The target is FlgA from Paracoccus, a protein that helps assemble the P-ring of the flagellar basal body. Its binding site consists mostly of β-strands, together with adjoining loops.

Target sequence: MRVVLALLALSAPPAQADSVVATRTLSAGMVILPQDVRMDPGQQGGIGDLDQVVGQQLQVMVAEGRPVQPRHVASPKLVDRNQIVTIIFERGALRIEAEGRAMAAGSVGEMVRVLNNSSRVTVVGRVAPDGSVIVAQN

The starting design is a 71-residue minibinder: DLNEVVLEVVHHGVKISIKRSLAREIKEAKKKDPKKFRSLKRFVREFRKQNMGEVYVEEILEYLFSKLLSQ

Folding the sequences together gives this model.
Amino acid sequence: MRVVLALLALSAPPAQADSVVATRTLSAGMVILPQDVRMDPGQQGGIGDLDQVVGQQLQVMVAEGRPVQPRHVASPKLVDRNQIVTIIFERGALRIEAEGRAMAAGSVGEMVRVLNNSSRVTVVGRVAPDGSVIVAQN
Amino acid sequence: DLNEVVLEVVHHGVKISIKRSLAREIKEAKKKDPKKFRSLKRFVREFRKQNMGEVYVEEILEYLFSKLLSQ
Repeated sequence: MRVVLALLALSAPPAQADSVVATRTLSAGMVILPQDVRMDPGQQGGIGDLDQVVGQQLQVMVAEGRPVQPRHVASPKLVDRNQIVTIIFERGALRIEAEGRAMAAGSVGEMVRVLNNSSRVTVVGRVAPDGSVIVAQN
Repeated sequence: DLNEVVLEVVHHGVKISIKRSLAREIKEAKKKDPKKFRSLKRFVREFRKQNMGEVYVEEILEYLFSKLLSQ
């Protein structure tokens, strides 16, 4: 008994020990929550760290019990096409906030075009973590 | 504190705020060369072109600087 258990412990797959798997069938487009995934010892081909999966947006369906692979996930879209967003221009000691309409979807750090509702001028900015769009110069 | 916001205005759905460092600089510039501020509209247009590129906000900048310089 102990020899068999010791052999199983010694034979644990080192490169494939743990993969993140779906706890239920997950739909494309959803943002993955902690309860949607778990670590599965011995599963191959999945992402090895829950923290790299939770909070990501699923790009394709993943069936219950199947590994979540790097190609299955992407940063969630914080801004949708036609969504009303706050445009932020900040340059040194001056800050401007205006309402705009996003011309495309975007995730954190992506550049998106936004129509300024007041000026009717399209500006380009980077999606911030709070869903605003930053036009600040760098 | 030069990073403190000292004036904030909302005009036609646009909010603009200015920190003490720039507010002081603008007030001092007016004292040093009042002729540059004879036309606030012209000054604002120059300021926008030099500092803000393609962001079109001249009307609210004019409103902000008008309030700042009337203090």

All structures and binding changes described here are computational predictions, not experimental observations. Each round is compared with the running best, initially the starting design. Mutations are always in the binder, and every residue mentioned with a number above 71 belongs to the target.

## Round 1: Ile16Phe + Ser17Trp

The Ile16Phe + Ser17Trp variant is predicted to bind far more weakly than the running best. Originally, Ile16 rests against target Leu94 and Ile96, while Ser17 forms a backbone hydrogen bond with Arg95, pairing the binder's second strand with a target strand. The variant cannot be placed reliably on the target. Aromatic bulk may crowd this pairing, though neither mutation can be blamed alone.

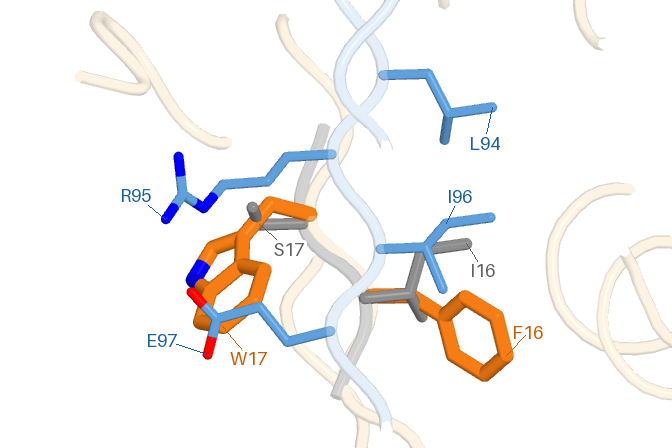
Ile16Phe + Ser17Trp beside target Leu94, Arg95, Ile96 and Glu97, with old side chains in gray, new ones in orange and target residues in blue. These views use one predicted model apiece and draw its polar contacts as dashes; only those that persist from model to model count as bonds in the text.

## Round 2: Ile16Val + Ser21Pro

Ile16Val + Ser21Pro: essentially no change in predicted binding. The shorter valine keeps Ile96 but loses Leu94, as does neighboring Ile18. In the first helix, proline gives up the serine's faint contact with Ala93. A smaller branched hydrophobe seems acceptable at position 16, but the pair is not kept.

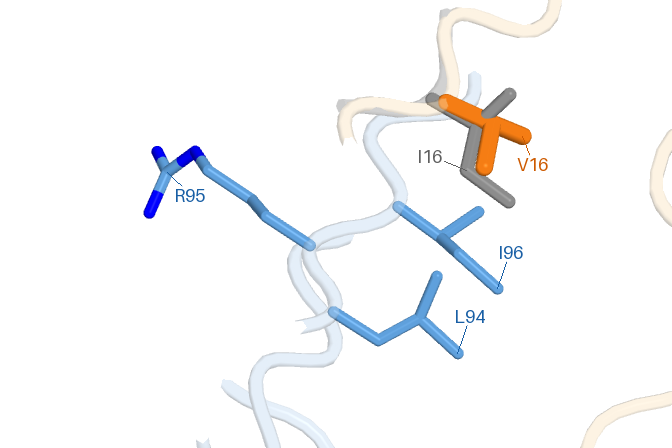
Ile16Val with target Leu94, Arg95 and Ile96.

## Round 3: Asn51Tyr

Once Asn51Tyr is made, the modelled interaction stays about as strong as in the running best. Both residues at this second-helix position make a backbone hydrogen bond to Arg91. The ring finds no additional partner, and the mutation is set aside.

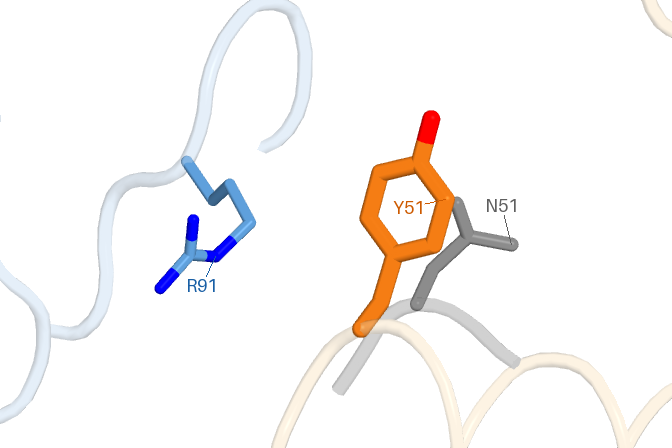
Asn51Tyr near target Arg91.

## Round 4: Ile18Val + Leu64Tyr

Ile18Val + Leu64Tyr greatly weakens predicted binding. Before the change, strand residue Ile18 lies against Leu94, which Leu64 in the third helix only grazes. Afterward, no dependable bound arrangement emerges. Shrinking one hydrophobic residue while enlarging another could disturb the binder's own packing, but their effects are not separated.

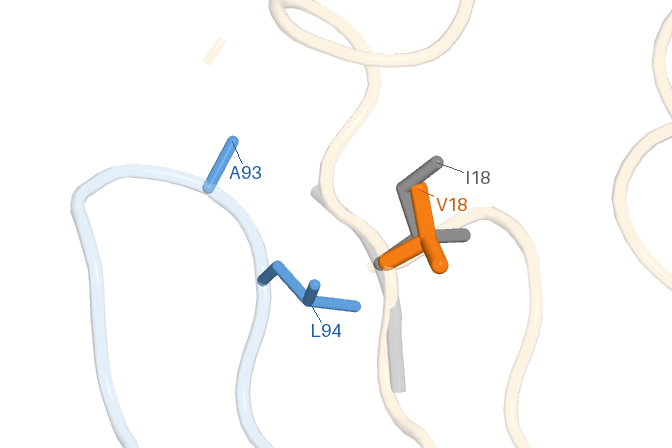
Ile18Val with target Ala93 and Leu94.

## Round 5: Ile18Lys

The effect of Ile18Lys on computed binding is a large reduction. Lysine replaces a hydrophobic partner of Leu94, and the binder's placement becomes uncertain. A likely reason is the cost of pulling a charged group out of water into nonpolar surroundings.

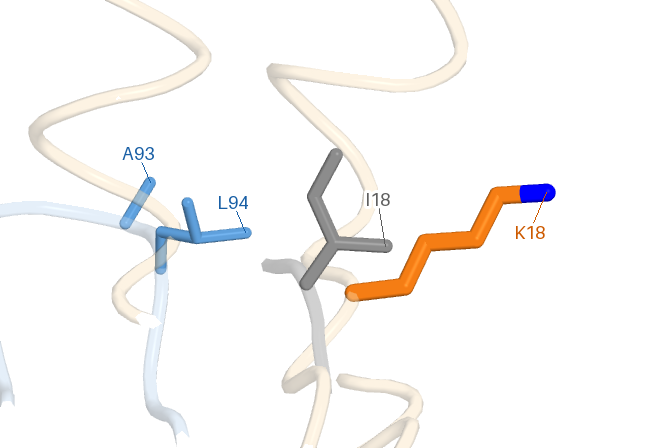
Ile18Lys near target Ala93 and Leu94, with the variant superimposed on the earlier design's pose.

## Round 6: Lys15Arg

For the Lys15Arg variant, predicted binding is on par with the running best, which stays in place. Arginine preserves this strand position's backbone hydrogen bond and packing with Glu97, but not the salt bridge. That suggests the ion pair itself is dispensable.

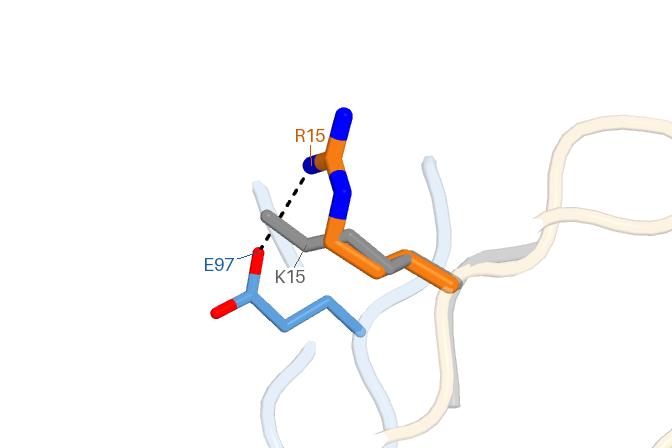
Lys15Arg beside target Glu97.

## Round 7: Lys19Ser + Met52Gln

Lys19Ser + Met52Gln: a worse binder by prediction. Lys19 pairs its backbone with Ala93 and leans on it, while Met52 reaches from the second helix to Phe89, Leu94 and Ile96. The variant has no trustworthy pose. Polar glutamine may suit that hydrophobic patch poorly, although the serine could also contribute.

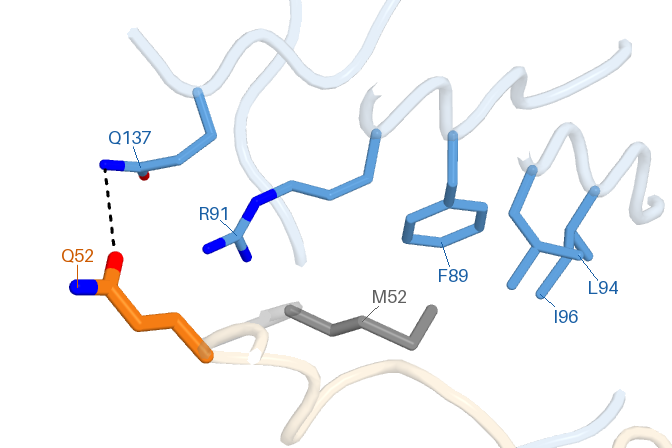
Met52Gln with target Phe89, Arg91, Leu94 and Ile96.

## Round 8: Lys15Asn + Val57Leu

With Lys15Asn + Val57Leu in place, the predicted interaction is severely undermined. The original residues contact Glu97 and, from the third helix, Ile96, respectively. Their replacements cannot be located with confidence. Asparagine is shorter and less suited to strands than lysine, and leucine needs more room than valine, so either might be responsible.

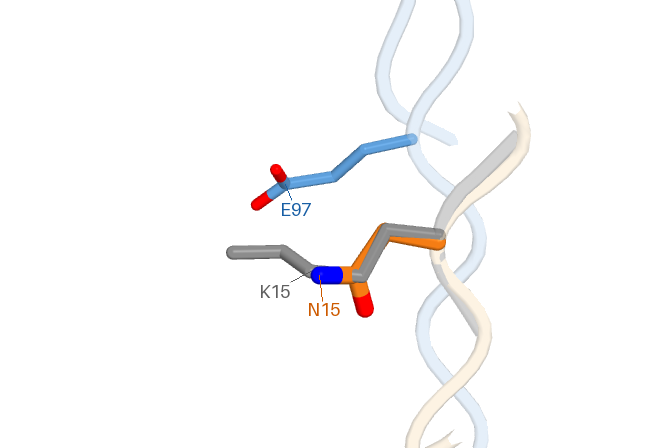
Lys15Asn beside target Glu97.

## Round 9: Lys19Gly

Lys19Gly strengthens predicted binding. Glycine retains the backbone hydrogen bond to Ala93 without packing against it, and Leu2, in the binder's N-terminal loop, now settles onto Ala93, Leu94 and Arg95. Removing the side chain may make room for Leu2, apparently outweighing the loss of the Lys15 salt bridge and of Ile18's contact with Leu94. This variant becomes the running best.

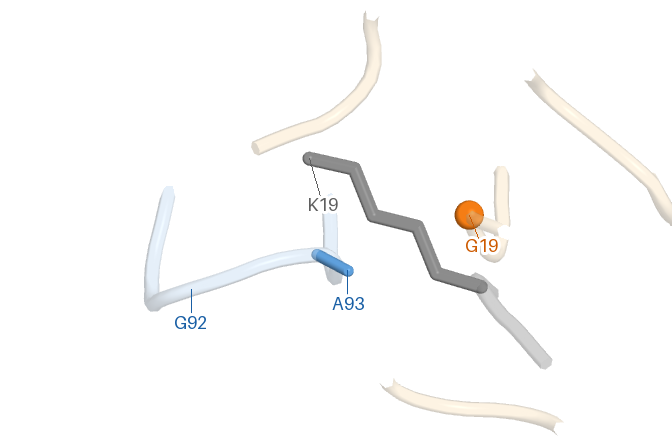
Lys19Gly next to target Gly92 and Ala93.

## Round 10: Leu22Arg

Judged against the new running best, Leu22Arg brings a large reduction in predicted binding. Leucine in the first helix covers Ala93 and Leu94, whereas arginine holds only Ala93. Binder Leu2 also loses Leu94, and Val57 loses Ile96. A long, charged side chain probably fits this nonpolar spot badly.

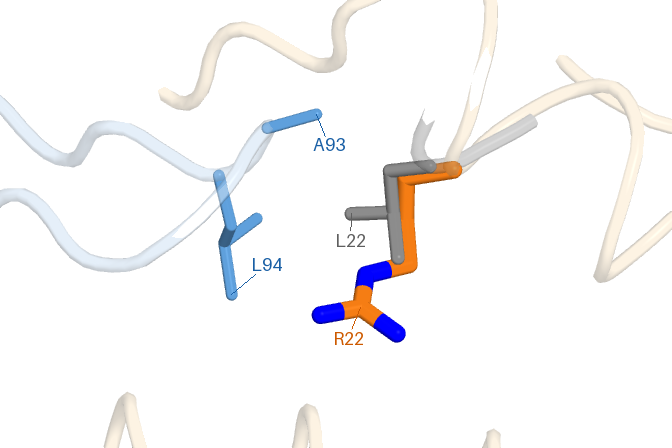
Leu22Arg with target Ala93 and Leu94.

## Round 11: Lys15Ala

The Lys15Ala variant is expected to bind far more weakly than the running best. Lys15 supplies backbone pairing and packing with Glu97, and with alanine no reliable complex is found. Since the salt bridge is already absent and arginine was tolerated earlier, side-chain length may matter here, perhaps along with positive charge.

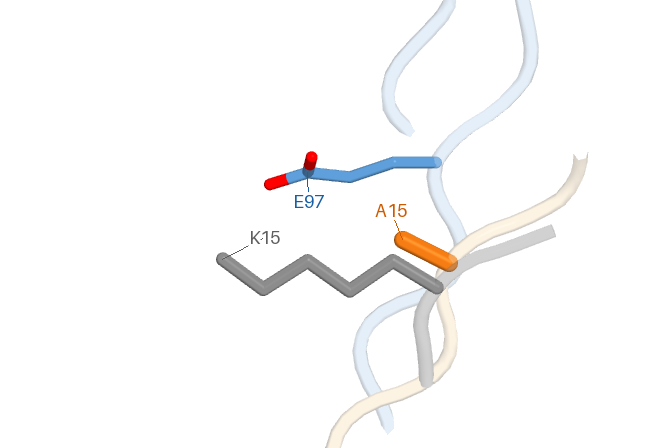
Lys15Ala beside target Glu97.

## Round 12: Leu22Trp

Leu22Trp: a much worse predicted binder. Tryptophan still touches Ala93 and Leu94, but binder Val57 loses Ile96. Taken with the arginine result, this suggests that position 22 needs leucine's size and shape, and that hydrophobicity alone is not enough.

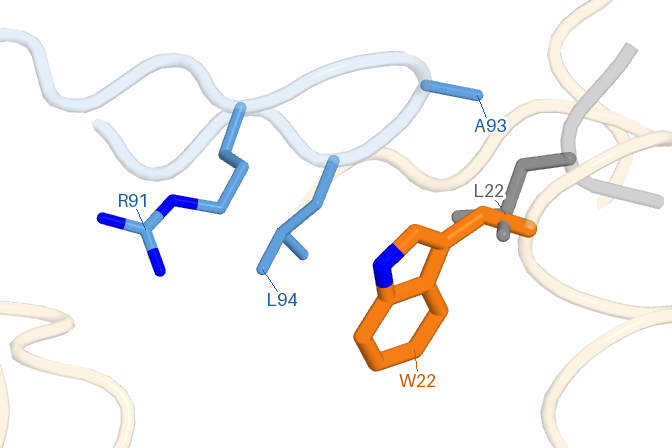
Leu22Trp with target Arg91, Ala93 and Leu94.

## Round 13: Leu2Glu + Ile16Ser

Once Leu2Glu + Ile16Ser is introduced, the modelled interaction is weakened. Glutamate abandons Leu2's contacts with Ala93, Leu94 and Arg95, and serine keeps Ile96 but not Leu94. The binder shifts, regaining the Lys15 salt bridge while separating Leu22 from Ala93 and Met52 from Ile96. Lost hydrophobic packing plausibly explains the joint effect.

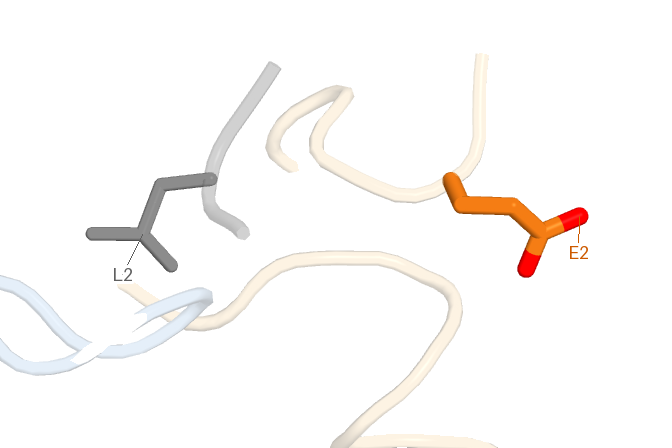
Leu2Glu with the old binder overlaid on the new pose and no target residue near enough to draw.

## Round 14: Leu22Arg + Gly53Lys

Leu22Arg + Gly53Lys sharply weakens computed binding. Arginine again keeps Ala93 and loses Leu94. In a binder loop, Lys53 just brushes Val121, where glycine had no lasting contact. That addition evidently fails to rescue a mutation already costly by itself.

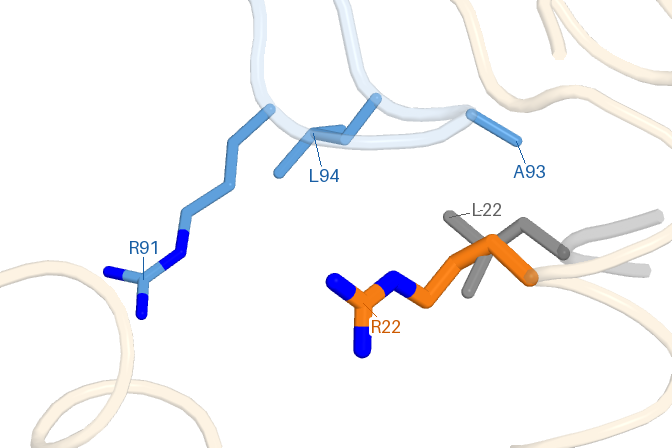
Leu22Arg with target Arg91, Ala93 and Leu94.

## Round 15: Gly19Ser + Gln50Lys

The predicted effect of Gly19Ser + Gln50Lys is a steep drop in binding. Serine keeps the backbone bond and adds packing with Ala93, but Leu2 leaves Ala93, Leu94 and Arg95. Position 50, in the second helix, has no stable target contact before or after. Displacement of Leu2 would fit round 9, although an effect of Lys50 cannot be excluded.

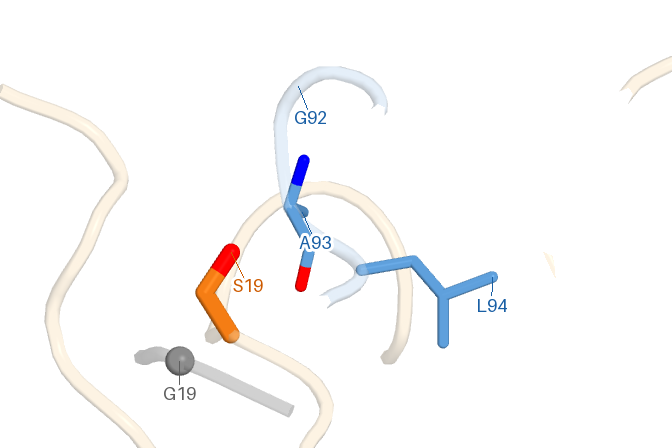
Gly19Ser near target Gly92, Ala93 and Leu94.

## Round 16: Glu46Lys + Asn51Val

The Glu46Lys + Asn51Val variant is predicted to bind more strongly than the running best. Asn51 has no persistent contact by this stage, whereas valine sits against Ile96 and makes a backbone hydrogen bond to Asn116. Position 46 makes no steady contact in either form.

The binder repositions: Phe43 meets Arg91 and Leu94, Phe47 trades Leu94 for Phe89, and Met52 leaves Phe89 and Ile96. Compact valine may fit this hydrophobic surface in a way tyrosine did not, but the charge reversal at 46 could also help. Both mutations are carried forward.

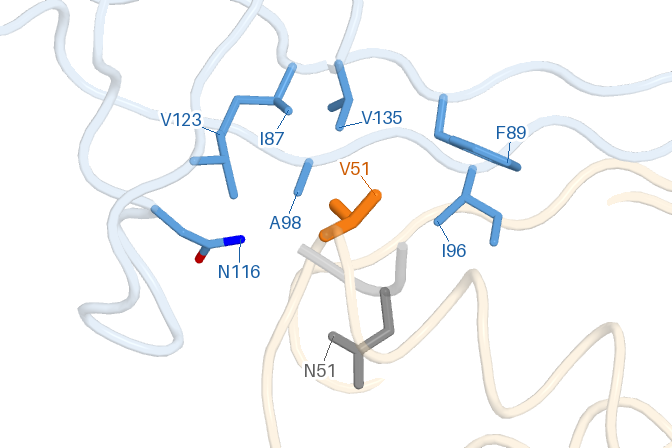
Asn51Val among target residues including Ile87, Phe89, Ile96 and Asn116.

## Round 17: Gly19Lys + Phe47Ser

Gly19Lys + Phe47Ser: a better binder in the prediction. Restored Lys19 keeps the backbone bond and again rests on Ala93, while Leu2 loses Glu90, Ala93 and Leu94. Ser47 retains Phe89 but gives up Arg91; binder Gln50 now reaches Phe89, and Val51 reaches Ile87.

Removing the ring may let the second helix sit closer. Glycine was preferred to lysine earlier, so position 19 may depend on context, or Ser47 may offset its cost. The pair is kept in the running best.

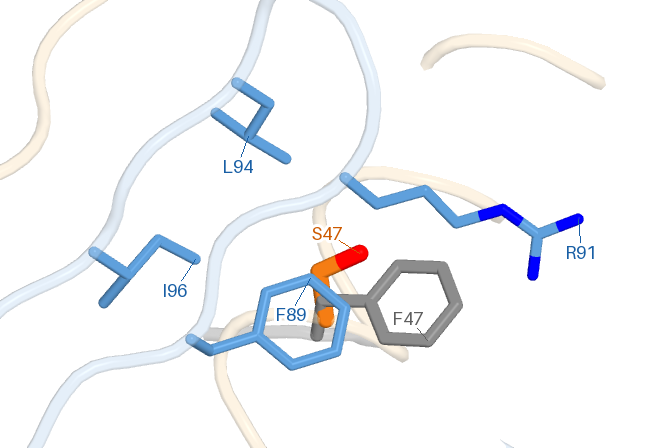
Phe47Ser with target Phe89, Arg91, Leu94 and Ile96.

## Round 18: Val14Met + Val44Tyr

After Val14Met + Val44Tyr, the computed interaction is greatly weakened. Both valines only skim the target, whereas Met14 in the strand packs against Ala98 and Tyr44 in the second helix against Leu94. Binder His12, Val51 and Met52 gain contacts too, but Phe43 loses Leu94, and Val51 loses Ile87 and Ile96. The added bulk may displace packing more valuable than what it creates.

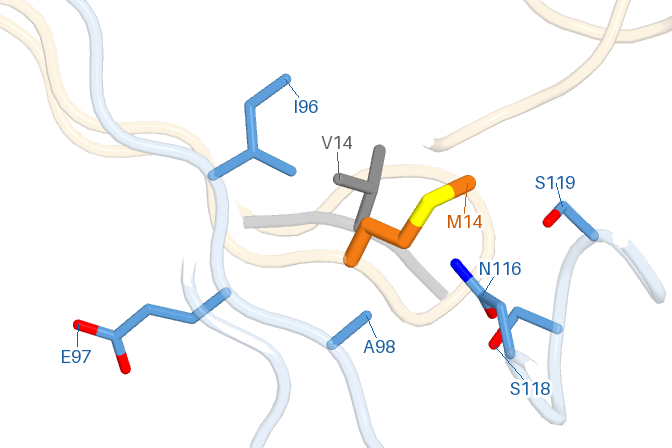
Val14Met with target Ile96, Glu97, Ala98, Asn116, Ser118 and Ser119.

## The resulting design and its interface

The overall best is the round 17 variant, predicted to bind far better than the start and with a confidently modelled interface. With position 19 back to lysine, its net change is Glu46Lys + Phe47Ser + Asn51Val.

Final sequence: DLNEVVLEVVHHGVKISIKRSLAREIKEAKKKDPKKFRSLKRFVRKSRKQVMGEVYVEEILEYLFSKLLSQ

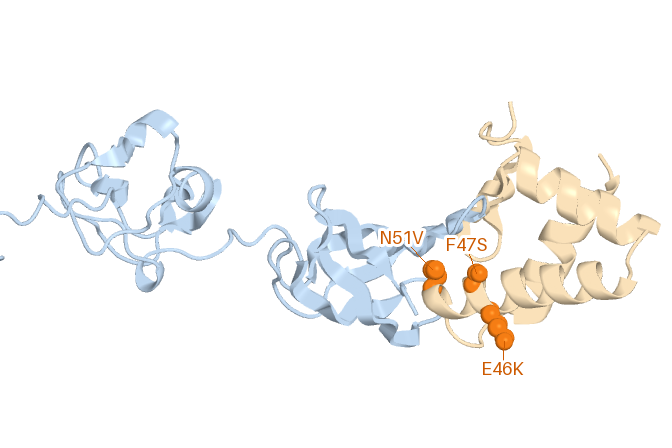
The whole final complex, with the target in pale blue, the binder in pale orange and side chains that differ from the start as orange spheres.

The predictions favor a binder strand whose positions 15, 17 and 19 pair through the backbone with target Glu97, Arg95 and Ala93. They prefer a long, positive side chain at 15, a branched hydrophobe at 16 facing Ile96, isoleucine at 18, and leucine at 22 over Ala93 and Leu94.

On the second helix, the favored combination has Phe43 against Arg91 and Leu94, small Ser47 with Gln50 against Phe89, and compact Val51 on Ile87, Phe89 and Ile96. Backbone hydrogen bonds from Val51 to Asn116 and from Met52 to Ser119 extend that surface. The predictions argue against alanine at 15, lysine at 18, and arginine or tryptophan at 22. Paired mutations also warn against aromatic bulk at 16 and 17, or larger residues at 14 and 44, even when these add contacts.